# Nanobody swaps against the bacteriophage T5 Orf172 DNA-binding domain-containing protein

Target sequence: MNLYLYILVDPDKTSRCKVGITKNPDQRIKAYKTANPECYFSVVYIIPDRVHEKKVLSLLKEIFTVKSEYVHSSPKIVQNIIEGYLDDNEIDY

Starting nanobody, numbered sequentially like the target: QVQLQESGGGLVQAGGSLRLSCAASGSDVANAIITWYRQAPGKQREWVATMTKDGLISYASSVEGRFTLSRDNAKNTVYLQMNSLKPEDTAVYYCNLYEGGRSYWGQGTQVTVSS

Folding the sequences together gives this model.
């Protein structure tokens, strides 16, 4: 069973985004859409284990304000930083 | 040993411009994530702008359209061009370099915007 790292975006609130993890992205996005039908995953990555989510969140907390896994910066820069981390750890995406 | 030195702060009238510099030694700015923060007296430090290793830039909404972050790899220096300055921009501005899991900070440069 795969483990997925995602960025959740509310298109009305693009000054922040949520970084999270799930084993079932299709089910997870349905849960979010119950509260906000317009939200979506801007990216979904397969990761080998949960340690990478912890390290990504730690990196983002060093740079940005992070509250309840919401990163207070744009989804695009958060994606670029995450992809830099994945590259450094030789994780294909 | 990584060291950062900010410069370019000063007193300026509202509507004016300043250019802050962050000169790095002991690490290349091109291999790091560079962030500017600011802190006004009695307030928490506020994120201003970040540049990734790939040169992608994001700004806080309070400064977007007025501030421009740039990098000169030959001088190992990052610049924050601040235009249309407001009294609310008054703060000590800090440069931060993040590389290899570690953050390095400069001592800060004072920016004062008078009305």
């Amino acid at each position: 069973m795969n483990l997925y790292l995602y960025i959740l975006v509310d298109p009305d609130k693009t000054s922040r985004c949520k970084v999270g993890i799930t084993k079932n992205p299709d089910q997870r996005i349905k849960a979010y859409k119950t509260a906000n039908p317009e939200c979506y995953f801007s990216v979904v990555y397969i990761i080998p284990d949960r340690v990478h989510e912890k390290k990504v969140l730690s990196l983002l907390k060093e740079i940005f304000t992070v509250k309840s896994e919401y990163v207070h910066s744009s989804p695009k820069i958060v994606q670029n930083i995450i992809e830099g981390y994945l590259d450094d750890n030789e994780i294909d995406y | 040993q990584v060291q950062l030195q900010e410069s370019g702060g000063g007193l300026v009238q509202a509507g004016g411009s300043l250019r802050l510099s962050c000169a790095a030694s002991g690490s290349d700015v091109a291999n790091a994530i560079i962030t500017w923060y600011r802190q006004a007296p009695g307030k928490q430090r506020e994120w201003v702008a970040t540049m990734t290793k790939d040169g992608l830039i994001s700004y806080a909404s309070s400064v977007e359209g007025r501030f421009t972050l740039s990098r000169d790899n030959a001088k190992n220096t990052v610049y924050l061009q601040m235009n249309s300055l407001k009294p609310e921009d008054t703060a000590v501005y800090y440069c931060n370099l993040y590389e290899g899991g570690r953050s390095y900070w400069g001592q800060g440069t004072q920016v004062t915007v008078s009305s």

All structures and effects described here are computed predictions, not measurements.

## D to R at 54, L to I at 56, I to V at 57

If we introduce D to R at binder position 54, L to I at 56 and I to V at 57, predicted binding loosens. The starting design, which remains the incumbent, hydrogen-bonds to target N80 through D54 and rests L56 against target K76, I77 and N80. The variant loses these CDR2 contacts and shifts its pose: R54 forms a salt bridge with target D87, I56 only grazes D87, and V57 has no steady partner. The new charge pair apparently cannot compensate.

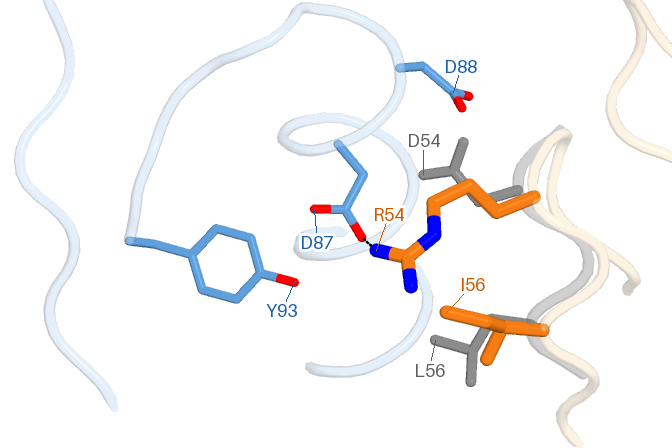
Binder positions 54 (D to R) and 56 (L to I) near target D87, D88 and Y93, with old side chains gray and overlaid on the new pose, new ones orange and target residues blue. Only one of the repeated predictions is pictured each time, with dashes for its possible hydrogen bonds; the description keeps to bonds found in a majority of the models.

## A to S at 32, D to G at 54

The variant with A to S at position 32 and D to G at 54 is, as modelled, a much weaker binder. No reliable pose emerges. Binder A32 in CDR1 has no steady contact to lose, so suspicion falls on removing the D54 hydrogen bond to target N80.

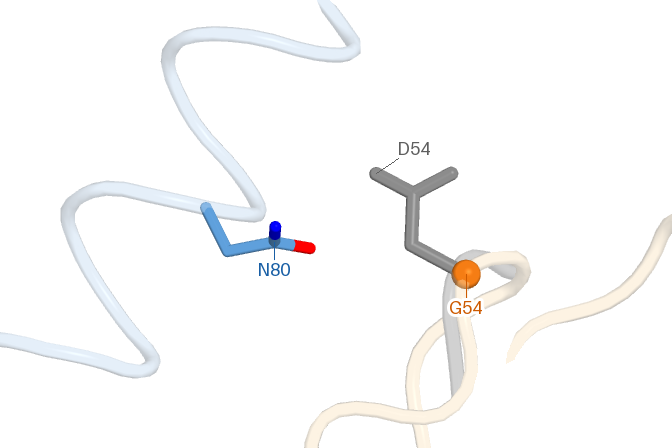
D to G at position 54 near target N80, overlaid on the incumbent's pose.

## D to G at 54

With D to G at position 54 alone, the complex is likely far looser than the incumbent's. The pose is again uncertain, so this swap suffices to cause such a drop. Glycine has no side chain to bond with target N80 and may also make CDR2 more flexible.

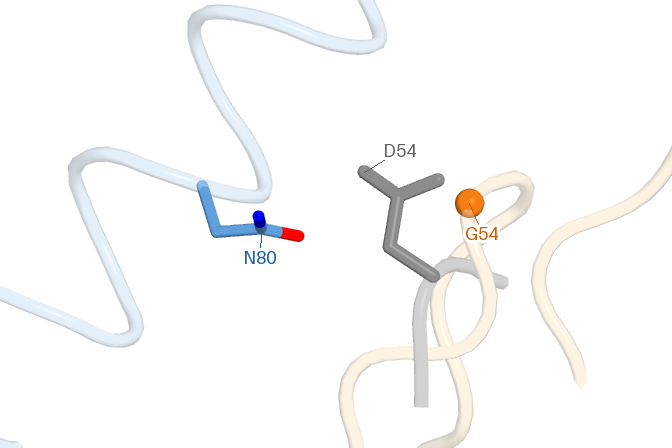
D to G at position 54, with target N80.

## R to V at 102

R to V at position 102 is predicted to be roughly affinity-neutral. Neither side chain makes steady contact from this CDR3 position, which probably explains the indifference. The incumbent stays.

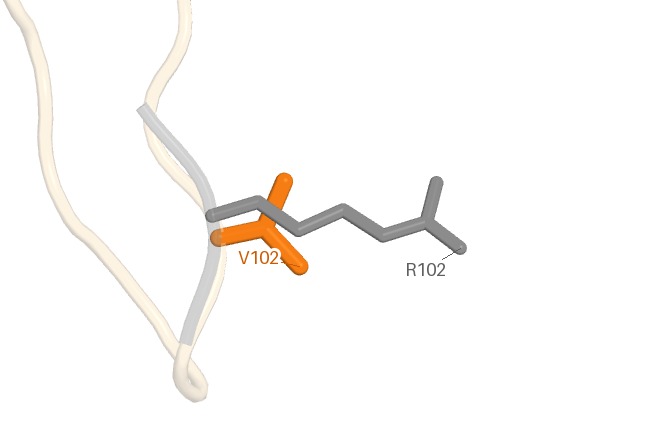
R to V at position 102, with no target residue close enough to draw.

## I to K at 33, T to I at 50, L to Y at 56

With I to K at position 33, T to I at 50 and L to Y at 56, the binder's modelled hold loosens sharply. No dependable pose remains. In the incumbent, I33 lies against target I63 and I81, T50 against I63, F64 and I77, and L56 against K76, I77 and N80. A charge or extra bulk could disrupt this largely hydrophobic patch, but the swaps cannot be separated.

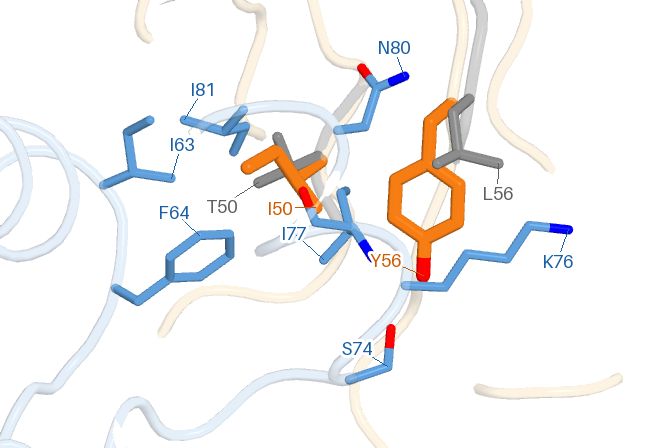
L to Y at position 56 and T to I at 50, overlaid on the incumbent's pose near target I63, F64, K76, I77, N80 and I81.

## I to R at 57, Y to V at 98

Introducing I to R at position 57 and Y to V at 98 gives much looser predicted binding. Binder I57 only brushes target I77, while Y98 in CDR3 packs against target L59. Valine may be too short there, but the variant has no trustworthy pose and either swap could be responsible.

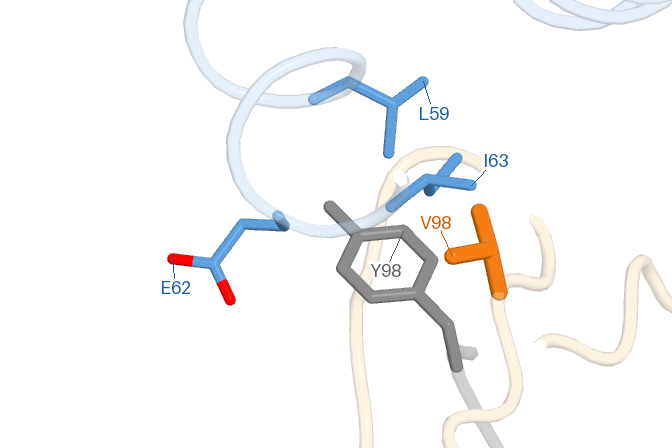
Y to V at position 98, with target L59, E62 and I63.

## T to S at 52, L to R at 56, Y to D at 98

Modelled with T to S at position 52, L to R at 56 and Y to D at 98, the nanobody seems a far weaker binder. Its placement is uncertain. The incumbent's T52 packs against target I77, N80 and I81 and hydrogen-bonds to N80; serine lacks its methyl group. The other swaps put charges near like charges, binder R56 by target K76 and binder D98 by target E62. Any of the three could contribute.

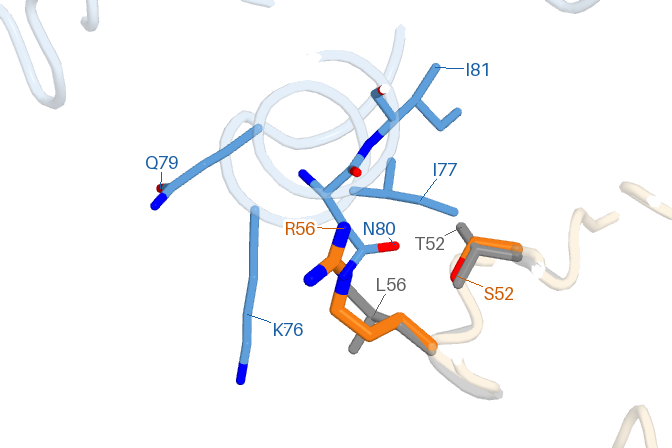
L to R at position 56 and T to S at 52, overlaid on the incumbent's pose near target K76, I77, N80 and I81.

## S to K at 58

The complex bearing S to K at position 58 is likely much looser than the incumbent's. Binder S58 hydrogen-bonds to target S73 and touches I77, whereas lysine yields no convincing pose. A long, positive side chain may suit this spot poorly.

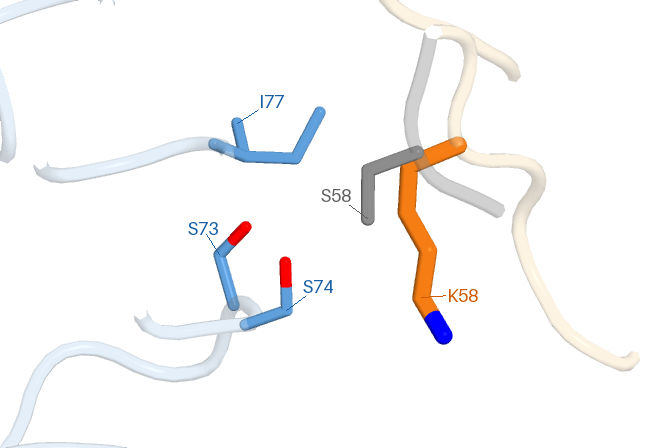
S to K at position 58, with target S73, S74 and I77.

## I to Y at 57

I to Y at position 57 is predicted to reduce affinity greatly. The pose becomes unreliable, which the faint contact between binder I57 and target I77 does not explain. The residue may instead support the shape of CDR2.

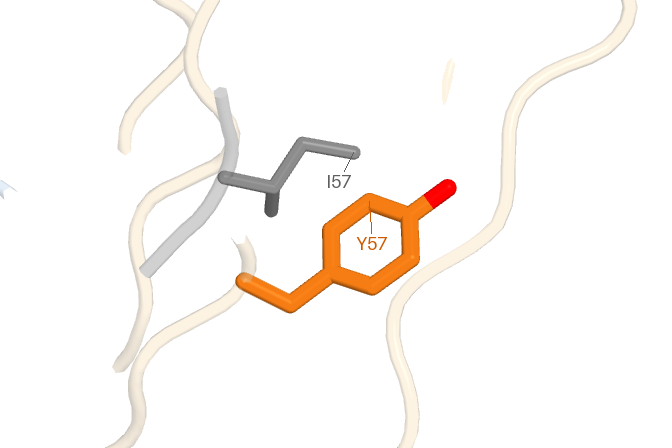
I to Y at position 57, with no target residue close enough to draw.

## Y to I at 98

With Y to I at position 98, the computed hold on the target tightens. Tyrosine packs against target L59 only, while isoleucine also reaches E62 and I63. Its compact, branched shape seems to fit this helix better, even though binder S58 loses its hydrogen bond to target S73. This variant becomes the incumbent.

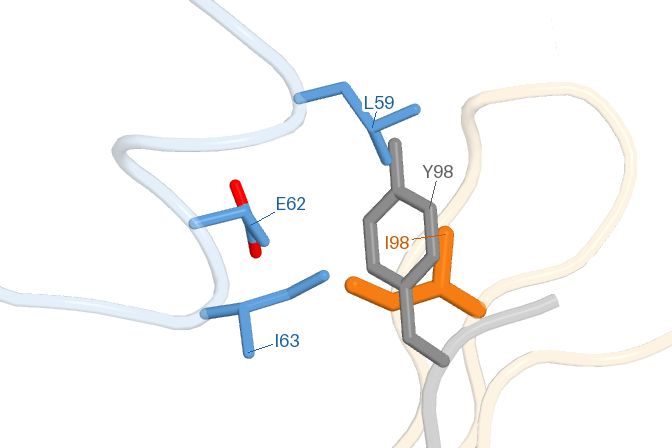
Y to I at position 98, with target L59, E62 and I63.

## D to G at 54, alongside I98

If we introduce D to G at position 54 into the new incumbent, predicted binding loosens. Glycine merely grazes target N80, and the hydrogen bond is gone. The penalty is milder than before and a pose survives, perhaps steadied by binder I98. D54 stays.

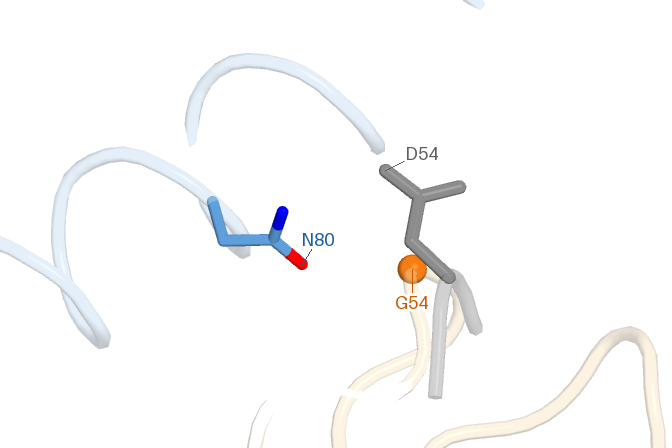
D to G at position 54, with target N80.

## K to L at 53, L to T at 56, I to Y at 98

The variant with K to L at position 53, L to T at 56 and I to Y at 98 is seemingly a much weaker binder in the model. It has no reliable pose. The incumbent's K53 forms a salt bridge with target D88 and both touches G84 and hydrogen-bonds to its backbone; leucine can make neither polar link. Threonine offers less packing surface at 56, and Y98 undoes the earlier gain. Their separate costs are unknown.

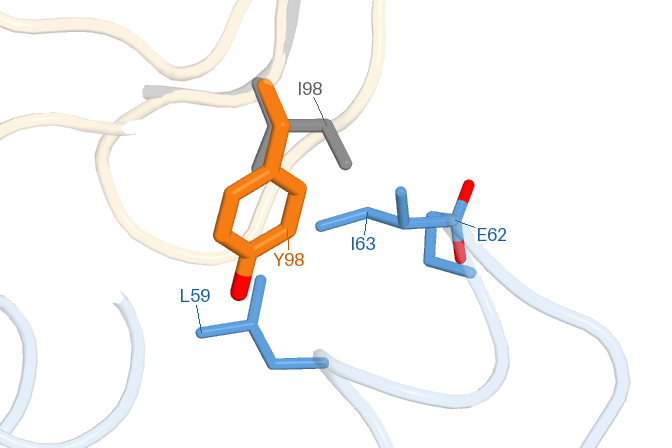
I to Y at position 98, overlaid on the incumbent's pose near target L59, E62 and I63.

## I to L at 98

With I to L at position 98, the complex is likely far looser than the incumbent's. The pose is no longer dependable. Leucine matches isoleucine in size but branches farther from the backbone, so the fit against target L59, E62 and I63 probably depends on shape as well as hydrophobicity.

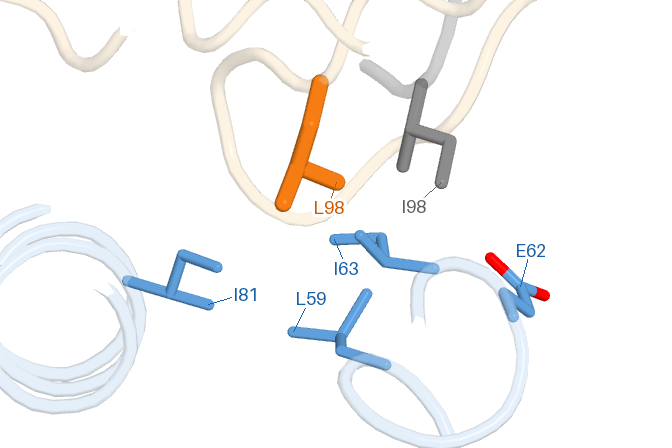
I to L at position 98, with target L59, E62, I63 and I81.

## T to L at 50, D to S at 54, S to V at 103

Together, T to L at position 50, D to S at 54 and S to V at 103 strongly reduce predicted affinity. Binder position 50 trades contact with target I63 for F64 and I77, and S54 keeps a hydrogen bond to target N80. Binder V103 touches target E62 but cannot hydrogen-bond to it as serine does, and binder I98 loses contact with E62. The weakened grip around target E62 and I63 is a plausible cause.

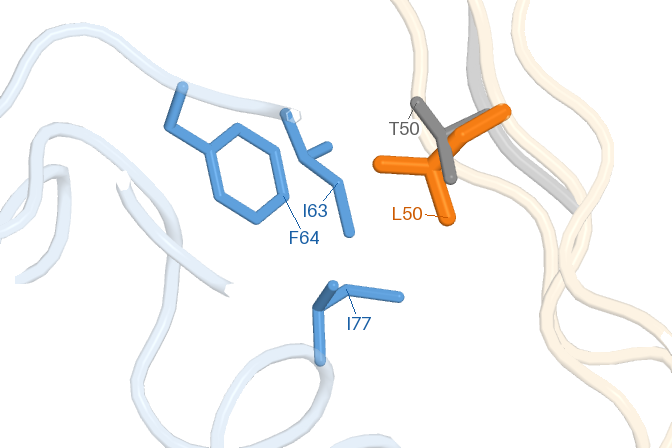
T to L at position 50, with target I63, F64 and I77.

## L to P at 56, S to L at 103

With L to P at position 56 and S to L at 103, the modelled hold loosens markedly. No credible pose forms. Proline may distort CDR2 where it meets target K76, I77 and N80, and leucine at 103 lacks the hydroxyl that bonds to target E62.

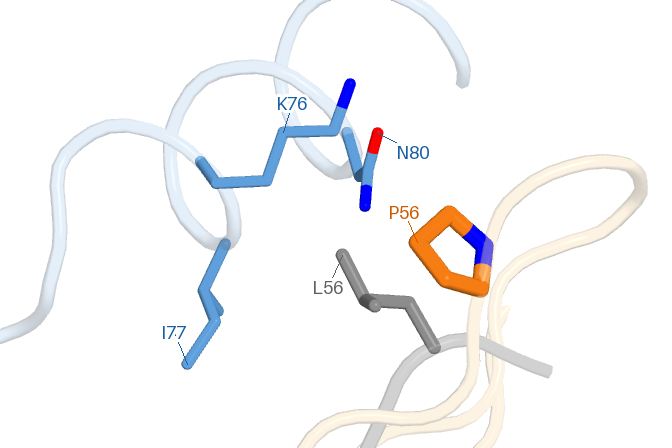
L to P at position 56, with target K76, I77 and N80.

## S to E at 58, G to L at 100

Introducing S to E at position 58 and G to L at 100 gives tighter predicted binding. Binder E58 keeps serine's contact with target I77 and adds hydrogen bonds to S73 and S74, including the S74 backbone. A carboxylate is a good acceptor for such a loop. Binder L100 packs against target D88, where glycine had no steady contact, and binder T50 regains target F64. Either swap may supply the gain, and both join the incumbent.

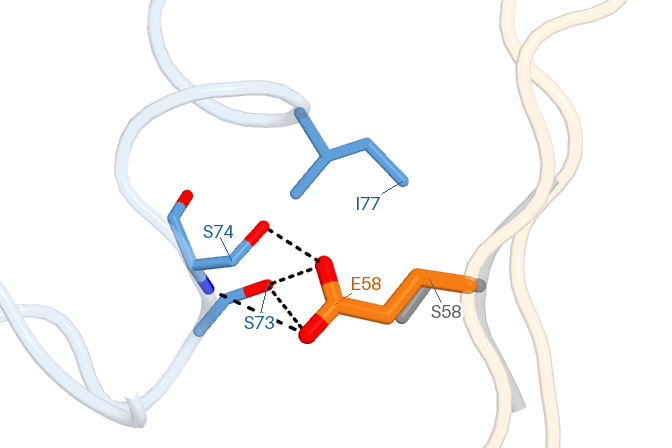
S to E at position 58, with target S73, S74 and I77.

## D to I at 28, A to S at 32, E to R at 99

The variant with D to I at position 28, A to S at 32 and E to R at 99 seems a stronger binder in the model. None of these residues steadily touches the target before or after, so contacts do not explain the gain. Loop shape or the binder's more positive charge might matter. It becomes the incumbent.

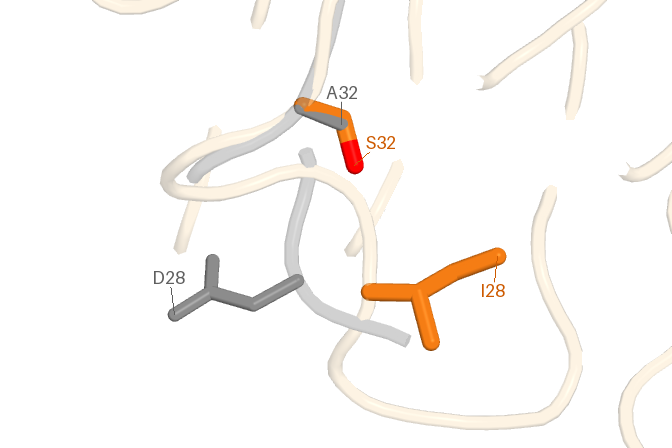
D to I at position 28 and A to S at 32, with no target residue close enough to draw.

## T to V at 50, E to K at 58, L to F at 100

The complex bearing T to V at position 50, E to K at 58 and L to F at 100 is likely much looser than the incumbent's. Binder V50 keeps target F64 but loses I63 and I77. Binder K58 still touches target I77 but drops the hydrogen bonds to S73 and S74, while F100 meets target D88 as leucine does. The losses at 50 and 58 are the likelier causes, and the incumbent stays.

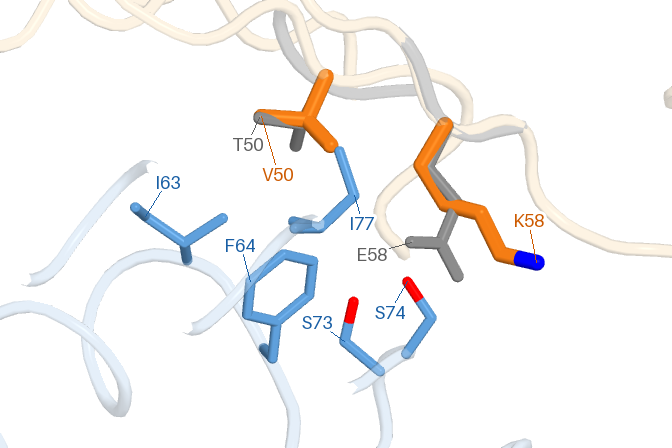
E to K at position 58 and T to V at 50, with target I63, F64, S73, S74 and I77.

## The resulting design

The best design carries D to I at position 28, A to S at 32, S to E at 58, Y to I at 98, E to R at 99 and G to L at 100. Its interface is confidently modelled, and it is predicted to bind far better than the start.

Final sequence: QVQLQESGGGLVQAGGSLRLSCAASGSIVANSIITWYRQAPGKQREWVATMTKDGLIEYASSVEGRFTLSRDNAKNTVYLQMNSLKPEDTAVYYCNLIRLGRSYWGQGTQVTVSS

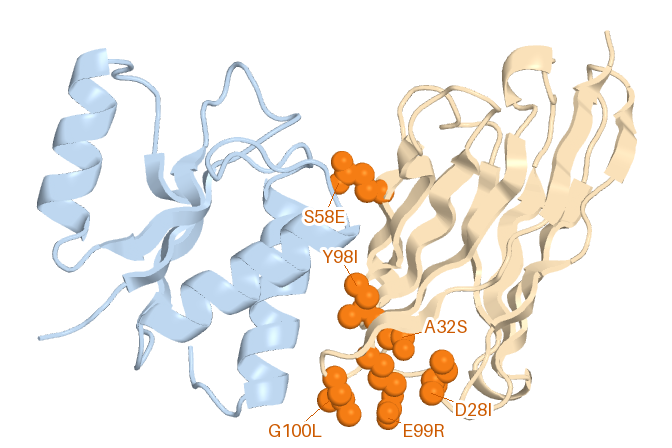
The whole final complex, with the target pale blue, the binder pale orange and side chains that differ from the start as orange spheres.

## What this target wants

The predictions favor close packing over target L59, I63, F64, I77 and I81, supplied by binder I33, W47, T50, T52, L56 and I98. Shape appears to count: isoleucine outperforms both tyrosine and leucine at 98.

Around that patch they favor polar partners: binder T52 and D54 for target N80, K53 for G84 and D88, E58 for S73 and S74, S103 for E62, and framework Y37 for the backbone of E62 and I63. Binder L100 adds packing against target D88.

They disfavor glycine at binder position 54, tyrosine at 57, lysine at 58 and leucine at 98, each costly alone. Replacing binder I33, T50, T52, K53, L56 or S103 also looks risky, though that evidence comes only from combined swaps.